# Designing a minibinder for a Lachnospiraceae DUF4367 domain-containing protein

The target was a DUF4367 domain-containing protein from Lachnospiraceae.

Target sequence: MYKKGMVIFCVVLMLMGCKAANQAEESVSLESSIAISKDDFLEEMKEMFEQSDNTFSYEDANKSILEGERVNITLNDSENMQVYIYESSDKAIEDAKRISLDGFSYTKSEGDEGMTTTIDWIDNPHFYKIQNIMILYLGNDETILDILSDSFGEQIAGS

Starting binder: MRRLTVEVKRKGRPPVEATIPLPDDADPPNAAAEFDPEAVVAFFDAVLGDPVEEVKLVFDDDGTPTGAVTVERRPA

Computed backbone of the complex, before any changes:
């Protein structure tokens, strides 16, 4: 018999436990793929945005809806961006296919079964992809959008 | 007061709903995106003993909505 209190307690643990679970899953071999290094990519992004008179800070974040390793980015103390790092380009491509063209849903399917997550993002989503990395910008700043499109090409999903 | 309302639906069972106060010192701008919805569904599958069909997470601050995530499992 499961009580209402058990449901509440379990959701709180899920919020806290995601950190521990993410930490336990990092064991993939470096030698099996040609993939962009997380630290190198983030430092290159930082240099790129700072050269364009933007402030750029980042910190690791817990796994969320997408499968990649997540890093949260703050631009100009107010704009929100996330980077997702995958172990290979194929993994990034697989995850990218799950994102709706408007960027507000994410669907995983196996055979006739599936799971769809609908997300109420805090601002307009813009997804970009380069090799094993996916980038999500939540916002509408045209200077930021120009930098992203010039560097990574046309957004693959978003509004 | 920031709150999370969770609604879990299972096949052939009444929905379960609970509202949880959230810590004041954890107020991210993307509260809805900070959840791992697959982990939440898998957890309730195990705890409740029946397959979960839908989980709805609704975030609010004193009744003002601040985000939402809905996870739906498609029937075979």
């Amino acid at each position: 018999m499961y009580k209402k209190g058990m449901v509440i307690f379990c959701v709180v643990l899920m919020l806290m436990g995601c950190k521990a679970a993410n930490q336990a899953e990092e064991s993939v071999s470096l030698e099996s793929s040609i993939a962009i290094s997380k630290d190198d990519f983030l430092e290159e992004m930082k240099e790129m945005f700072e050269q364009s008179d933007n402030t750029f800070s980042y910190e690791d974040a817990n796994k969320s809806i997408l499968e990649g390793e997540r890093v949260n980015i703050t631009l100009n103390d107010s704009e929100n961006m996330q980077v997702y790092i995958y172990e290979s380009s194929d993994k990034a491509i697989e995850d990218a296919k799950r994102i709706s063209l408007d960027g507000f849903s994410y669907t995983k399917s196996e055979g006739d079964e599936g799971m769809t997550t609908t997300i109420d993002w805090i601002d307009n989503p813009h997804f970009y992809k380069i090799q094993n990395i996916m980038i999500l910008y939540l916002g509408n700043d045209e200077t930021i959008l120009d930098i992203l499109s010039d560097s990574f090409g046309e957004q693959i999903a978003g509004s | 007061m920031r709150r999370l309302t969770v609604e879990v639906k299972r096949k052939g069972r009444p929905p379960v709903e609970a509202t949880i106060p959230l810590p004041d010192d954890a107020d991210p701008p993307n509260a809805a995106a900070e959840f791992d919805p697959e982990a939440v569904v898998a957890f309730f599958d195990a705890v409740l003993g029946d397959p979960v069909e839908e989980v709805k997470l609704v975030f609010d601050d004193d009744g003002t909505p601040t985000g939402a995530v809905t996870v739906e499992r498609r029937p075979a």

All structures and outcomes below come from computational prediction, and none was confirmed by experiment.

## Round 1: V6R, E17R, V47L

Together, V6R, E17R and V47L lowered predicted affinity, and the starting binder remained the working design. The variant could not be placed reliably on the target. Binder Val6 had rested against target Val11, a greasy contact that arginine may suit poorly, though no edit was tested alone.

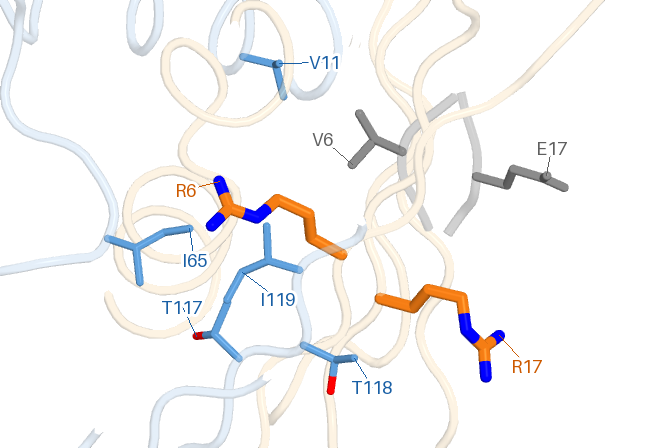
V6R and E17R, overlaid on the earlier pose, with target Val11, Ile65, Thr117, Thr118 and Ile119; old side chains are gray, new ones orange and target residues blue. Here and below, any dashes link polar atoms that lie close in one sampled model; the text counts only contacts that most of the models share.

## Round 2: E34G

E34G left predicted affinity about level and was not kept. Glycine removed the salt bridge from this binder loop to target Arg70, which suggested that the ion pair contributed little.

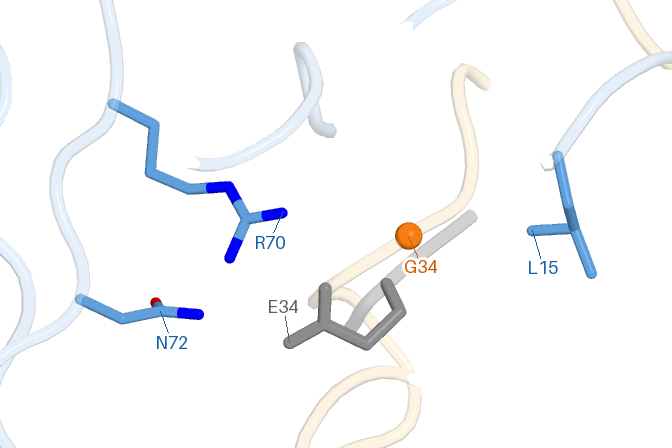
E34G with target Leu15, Arg70 and Asn72.

## Round 3: L48F

Predicted affinity hardly moved with L48F, which was set aside. Neither side chain at this position in the binder's helix made lasting contact with the target.

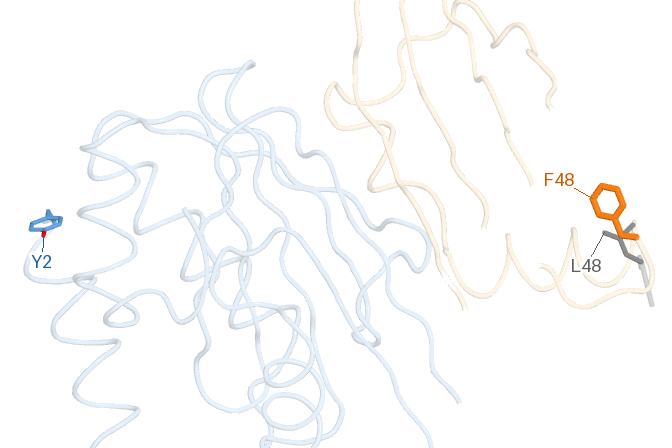
L48F with target Tyr2.

## Round 4: F35W, F43M, R73Y

F35W, F43M and R73Y gave lower predicted affinity and were discarded. Binder Phe35 had lain against target Leu15, and Phe43 against target Cys10 and Met14, while Arg73 only grazed the target. With no trustworthy pose for the variant, the cause stayed unclear.

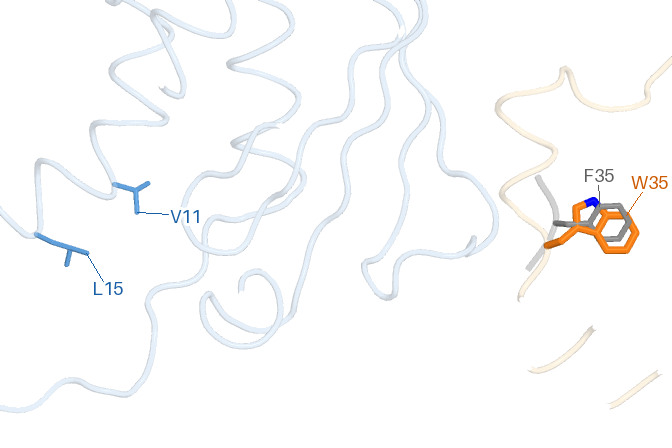
F35W with target Val11 and Leu15.

## Round 5: V71Y

V71Y made no appreciable difference to predicted affinity and was not retained. On the binder's fourth strand, the larger ring met target Thr117 instead of Met115, and the pose moved. Binder Val69 gained packing on target Ile119, and Arg74 on target Thr107 and Met115, while binder Glu38 lost its packing on target Lys108. These changes may have offset one another.

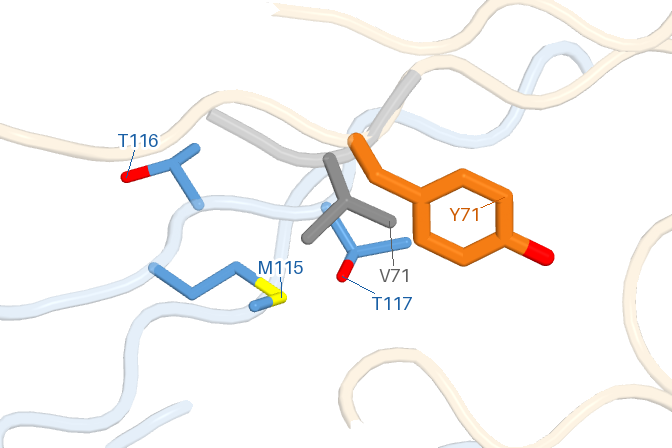
V71Y with target Met115, Thr116 and Thr117.

## Round 6: A18G, F35L, R73E

Predicted affinity was far lower with A18G, F35L and R73E, so the working design stood. No dependable pose emerged. Binder Ala18 had touched target Ile8, and Phe35 target Leu15. Glycine can weaken a strand such as the one holding position 18, but that was only one possible cause.

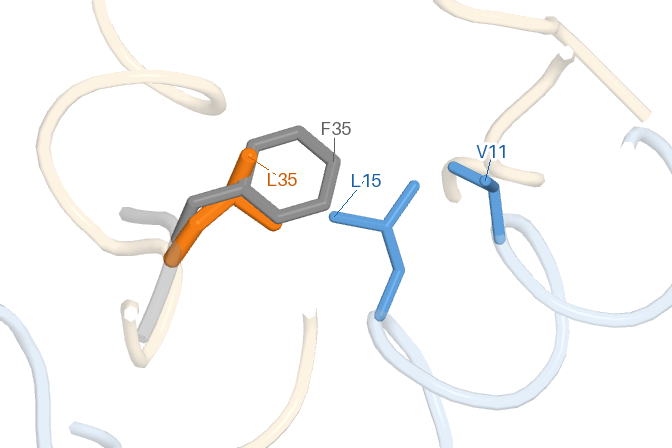
F35L, overlaid on the earlier pose, with target Val11 and Leu15.

## Round 7: E34G, D45E, R74W

E34G, D45E and R74W raised predicted affinity, and all three entered the working design. Binder Arg74 had offered a backbone hydrogen bond to target Gly114. Tryptophan kept it, spread over target Thr107, Ser109 and Asp112 through Met115, and hydrogen-bonded to target Thr116. Binder Pro75 also settled against target Glu113.

A broad ring can cover a strand surface that a flexible, charged chain leaves exposed. Since E34G had been neutral alone and position 45 stayed clear of the target, tryptophan was the likeliest contributor, although it was not isolated.

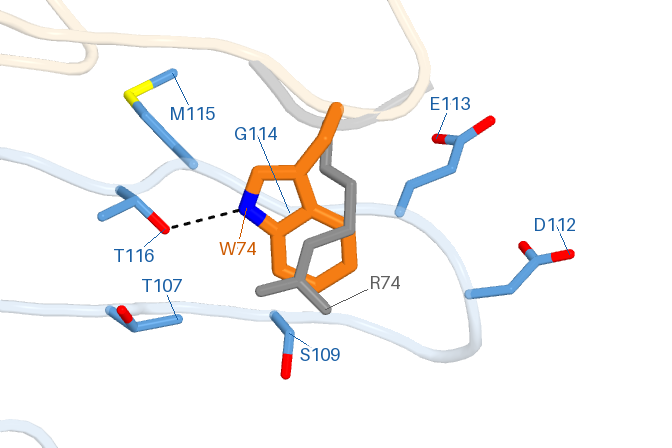
R74W with target Thr107, Ser109 and Asp112 through Thr116.

## Round 8: V16I, E17D, V47I

V16I, E17D and V47I yielded much the same predicted affinity and were left out. These conservative binder edits removed only glancing contacts with target Val7, Lys4, Met6 and Cys10.

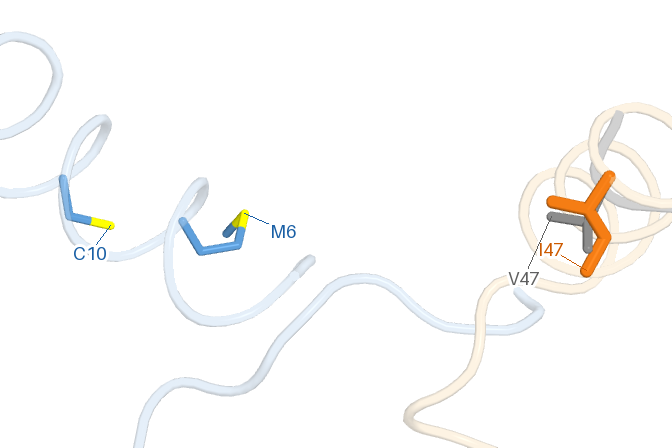
V47I with target Met6 and Cys10.

## Round 9: D25E, F43I, W74K

With D25E, F43I and W74K, predicted affinity was lower, and the variant was dropped. Binder Lys74 held the backbone bond to target Gly114 but lost the ring's packing and the bond to target Thr116, and binder Pro75 left target Glu113. This fitted a preference for an aromatic residue. However, binder position 43 also lost target Cys10 and Met14, while position 25 remained out of contact.

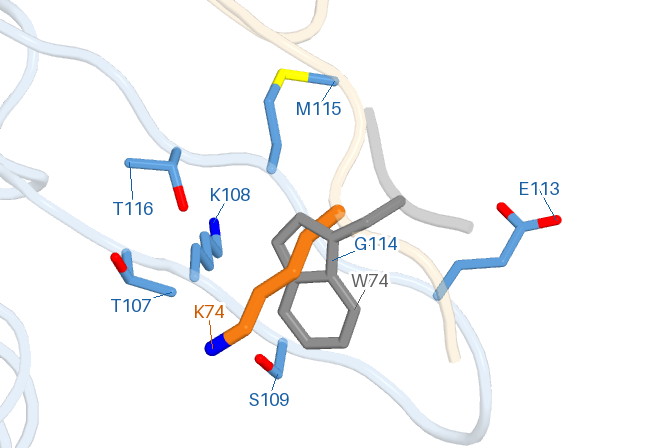
W74K with target Thr107, Lys108, Ser109 and Glu113 through Thr116.

## Round 10: A68Y, V71T, W74F

Predicted affinity held steady through A68Y, V71T and W74F, none of which was adopted. Binder Phe74 covered the same target residues as tryptophan without bonding to Thr116, suggesting that the ring mattered more than that bond. Compensation was possible, since binder Tyr68 added packing on target Asp120 and Thr71 hydrogen-bonded to target Thr117.

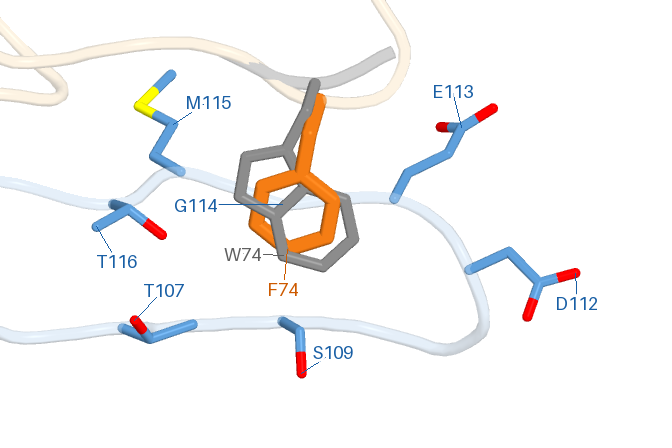
W74F with target Thr107, Ser109 and Asp112 through Thr116.

## Round 11: P14M, F35M, E38D

P14M, F35M and E38D had little net effect on predicted affinity and were not carried forward. The shorter binder Asp38 kept the salt bridge to target Lys108 but gave up packing on it and on Met115. Binder Met35 preserved a backbone bond to target Ile65 and reached target Leu15, while position 14 made no contact.

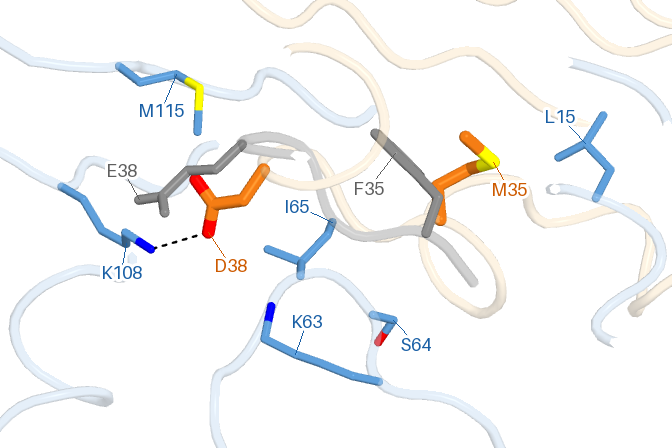
F35M and E38D with target Leu15, Lys63, Ser64, Ile65, Lys108 and Met115.

## Round 12: L4F, P37N, T66F

L4F, P37N and T66F brought predicted affinity down and were rejected. Binder position 4 lost target Leu15, binder Asp36 lost packing on target Lys63, and position 66 still only brushed target Ile122. Binder Asn37 kept target Ile65 and added Met115 and a hydrogen bond to Thr117. The contacts gave no clear explanation, though removing proline may have loosened the start of the helix.

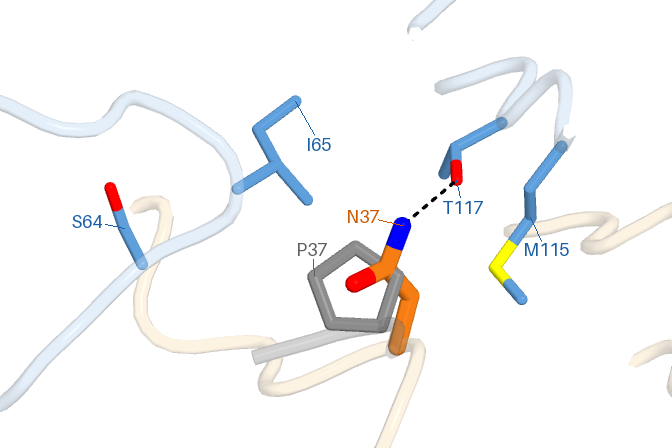
P37N with target Ser64, Ile65, Met115 and Thr117.

## Round 13: L4E, R10F, G34A

L4E, R10F and G34A produced far lower predicted affinity, leaving the working design as it was. Binder Glu4 lost target Leu15, Phe10 made no contact, and Ala34 only skimmed target Lys63 and Arg70. The binder moved, gaining hydrogen bonds to target Gln82 and Ile65 but losing packing on Lys63. A charge at a hydrophobic strand position may have disturbed the binder's fold.

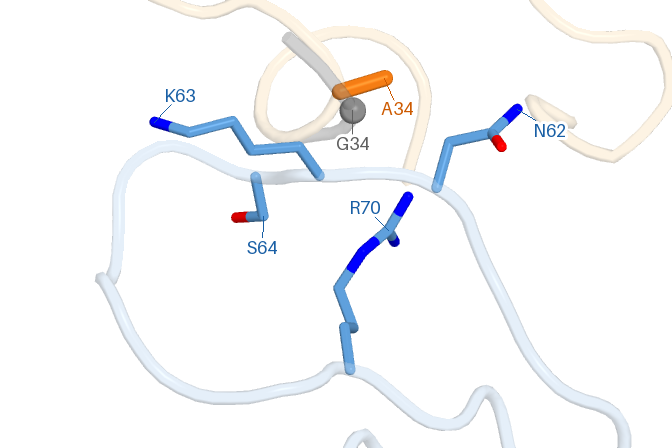
G34A with target Asn62, Lys63, Ser64 and Arg70.

## Round 14: D27S, D36V, E72T

After D27S, D36V and E72T, predicted affinity was essentially unchanged, and the edits were shelved. Binder positions 27 and 36 lost salt bridges to target Arg70 and Lys63, so neither appeared essential. Binder Ala33 also let go of target Ser64 and Trp121. Threonine, which suits strands, maintained position 72's backbone bond to target Thr116.

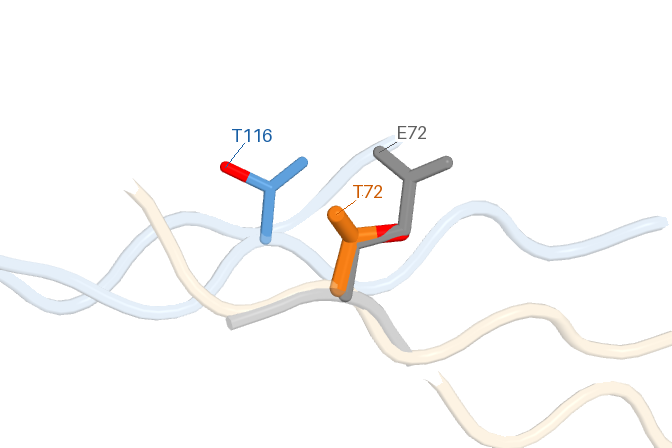
E72T with target Thr116.

## Round 15: L4Y, P14L, E17D

L4Y, P14L and E17D left predicted affinity about where it was and were not taken up. None of the new binder residues held a target contact. Position 4 again lost target Leu15, so that loss alone was unlikely to explain rounds 12 and 13.

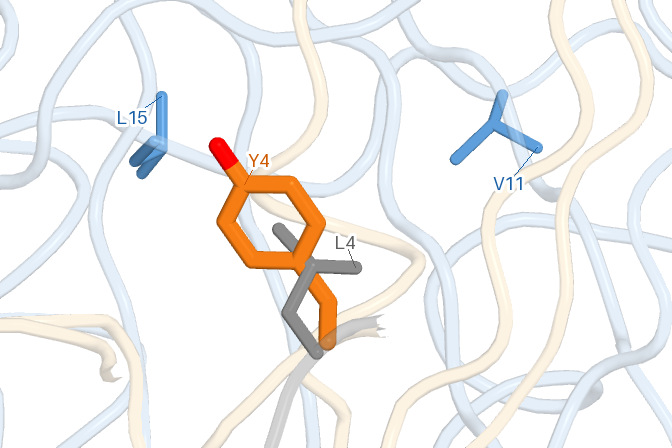
L4Y with target Val11 and Leu15.

## Round 16: A18L

Predicted affinity was higher with A18L, which joined the working design. On the binder's second strand, alanine had touched target Ile8, whereas leucine had no persistent target contact. The interface therefore did not explain the gain; better packing within the binder was one possibility.

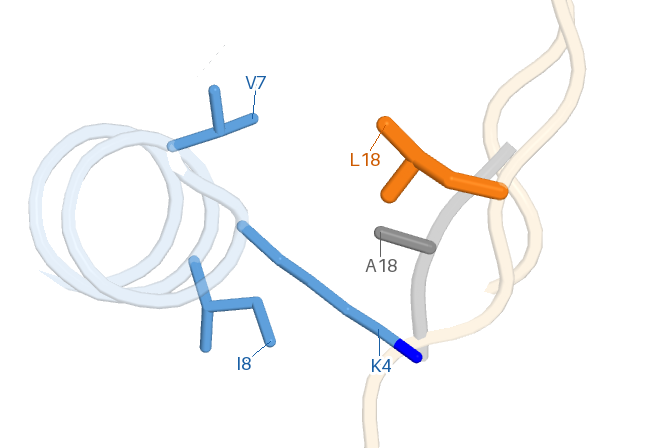
A18L with target Lys4, Val7 and Ile8.

## Round 17: N30W, E38Y, R73L

N30W, E38Y and R73L sent predicted affinity far lower and were abandoned. Binder Asn30 had hydrogen-bonded to the backbone of target Asp120 and Ile122, and tryptophan lost both bonds. Binder Tyr38 lay against target Lys108 and Met115 but could form no salt bridge, while Leu73 still touched target Met115. The pose changed, and binder Phe35 lost its backbone bond to target Ile65. Losing several polar anchors at once plausibly explained the fall.

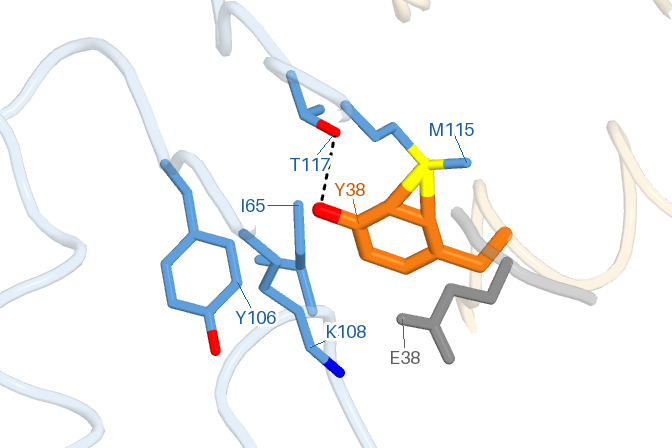
E38Y with target Ile65, Tyr106, Lys108, Met115 and Thr117.

## Round 18: A33P, E38D, G67N

A33P, E38D and G67N gave higher predicted affinity and became part of the working design. Binder Ala33 had only grazed target Ser64; proline made a backbone hydrogen bond to it and nestled against target Ile65 and Trp121. Binder Pro28 gained target Ile122, although Phe35 lost target Ile65. Binder Asp38 kept the contacts with target Lys108 and Met115, and position 67 stayed marginal. Proline may have stiffened the loop in a useful shape, but it was not tested separately.

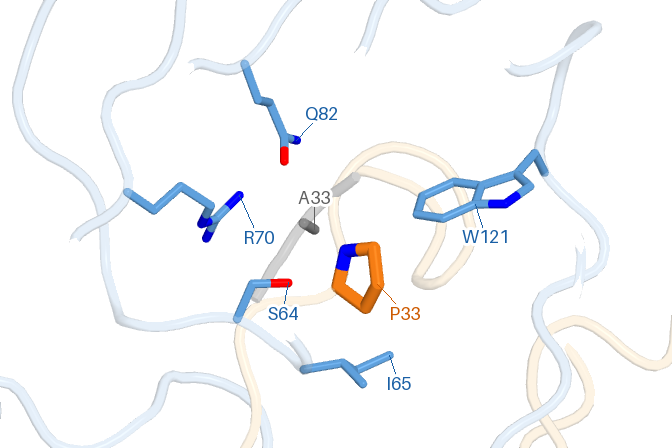
A33P with target Ser64, Ile65, Arg70, Gln82 and Trp121.

## Round 19: E72L

E72L alone made predicted affinity far lower and was not kept. The backbone bond to target Thr116 survived, but the distant binder loop rearranged: Pro28 lost target Ile122 and Asn30 lost packing on target Asp120, while Ala32 and Phe35 gained target Trp121 and Ile65. Local contacts did not explain so large a drop. Because threonine had been tolerated, polarity may have mattered more here than charge.

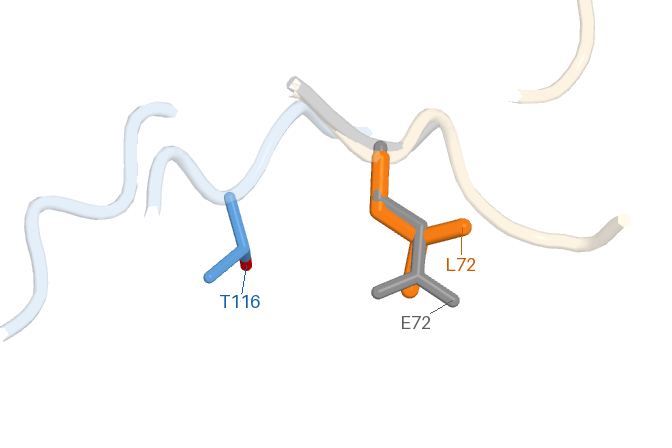
E72L with target Thr116.

## What this target wants from a binder

The best design came from round 18 and carried A18L, A33P, E34G, E38D, D45E, G67N and R74W. Its interface was confidently modelled, and its predicted affinity was far higher than the starting binder's.

Final binder: MRRLTVEVKRKGRPPVELTIPLPDDADPPNAAPGFDPDAVVAFFEAVLGDPVEEVKLVFDDDGTPTNAVTVERWPA

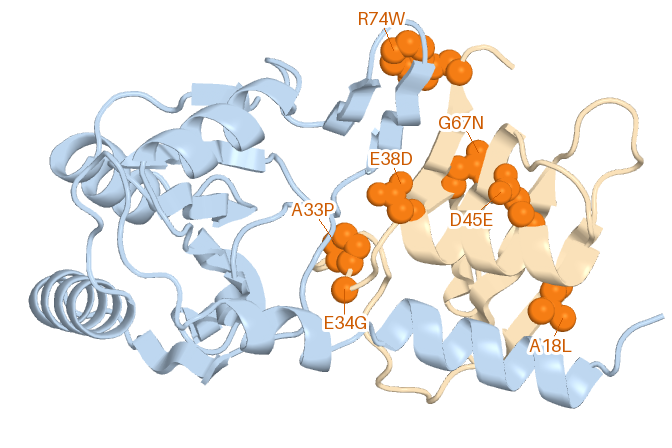
The final complex, with the target pale blue, the binder pale orange and side chains differing from the start as orange spheres.

The predictions favored a binder strand paired along the target's, with backbone bonds from binder positions 68, 70, 72 and 74 to target Asp120, Thr118, Thr116 and Gly114. They preferred an aromatic ring at 74 and a polar residue at 72. Around target Met115, they favored hydrophobic packing from binder Val41 and Val71, with an acid at 38 facing target Lys108.

In the binder loop, the favored arrangement had Asn30 bonding to the backbone of target Asp120 and Ile122, and Pro33 against target Ile65 and Trp121. Leucine at binder position 18 helped without a lasting contact, while salt bridges to target Lys63 and Arg70 looked dispensable.

The clearest thing to avoid was leucine at binder position 72. Less certainly, because the edits came in groups, the predictions disfavored lysine at 74, bulk at 30, loss of the acid at 38 and charge at 4 or 6.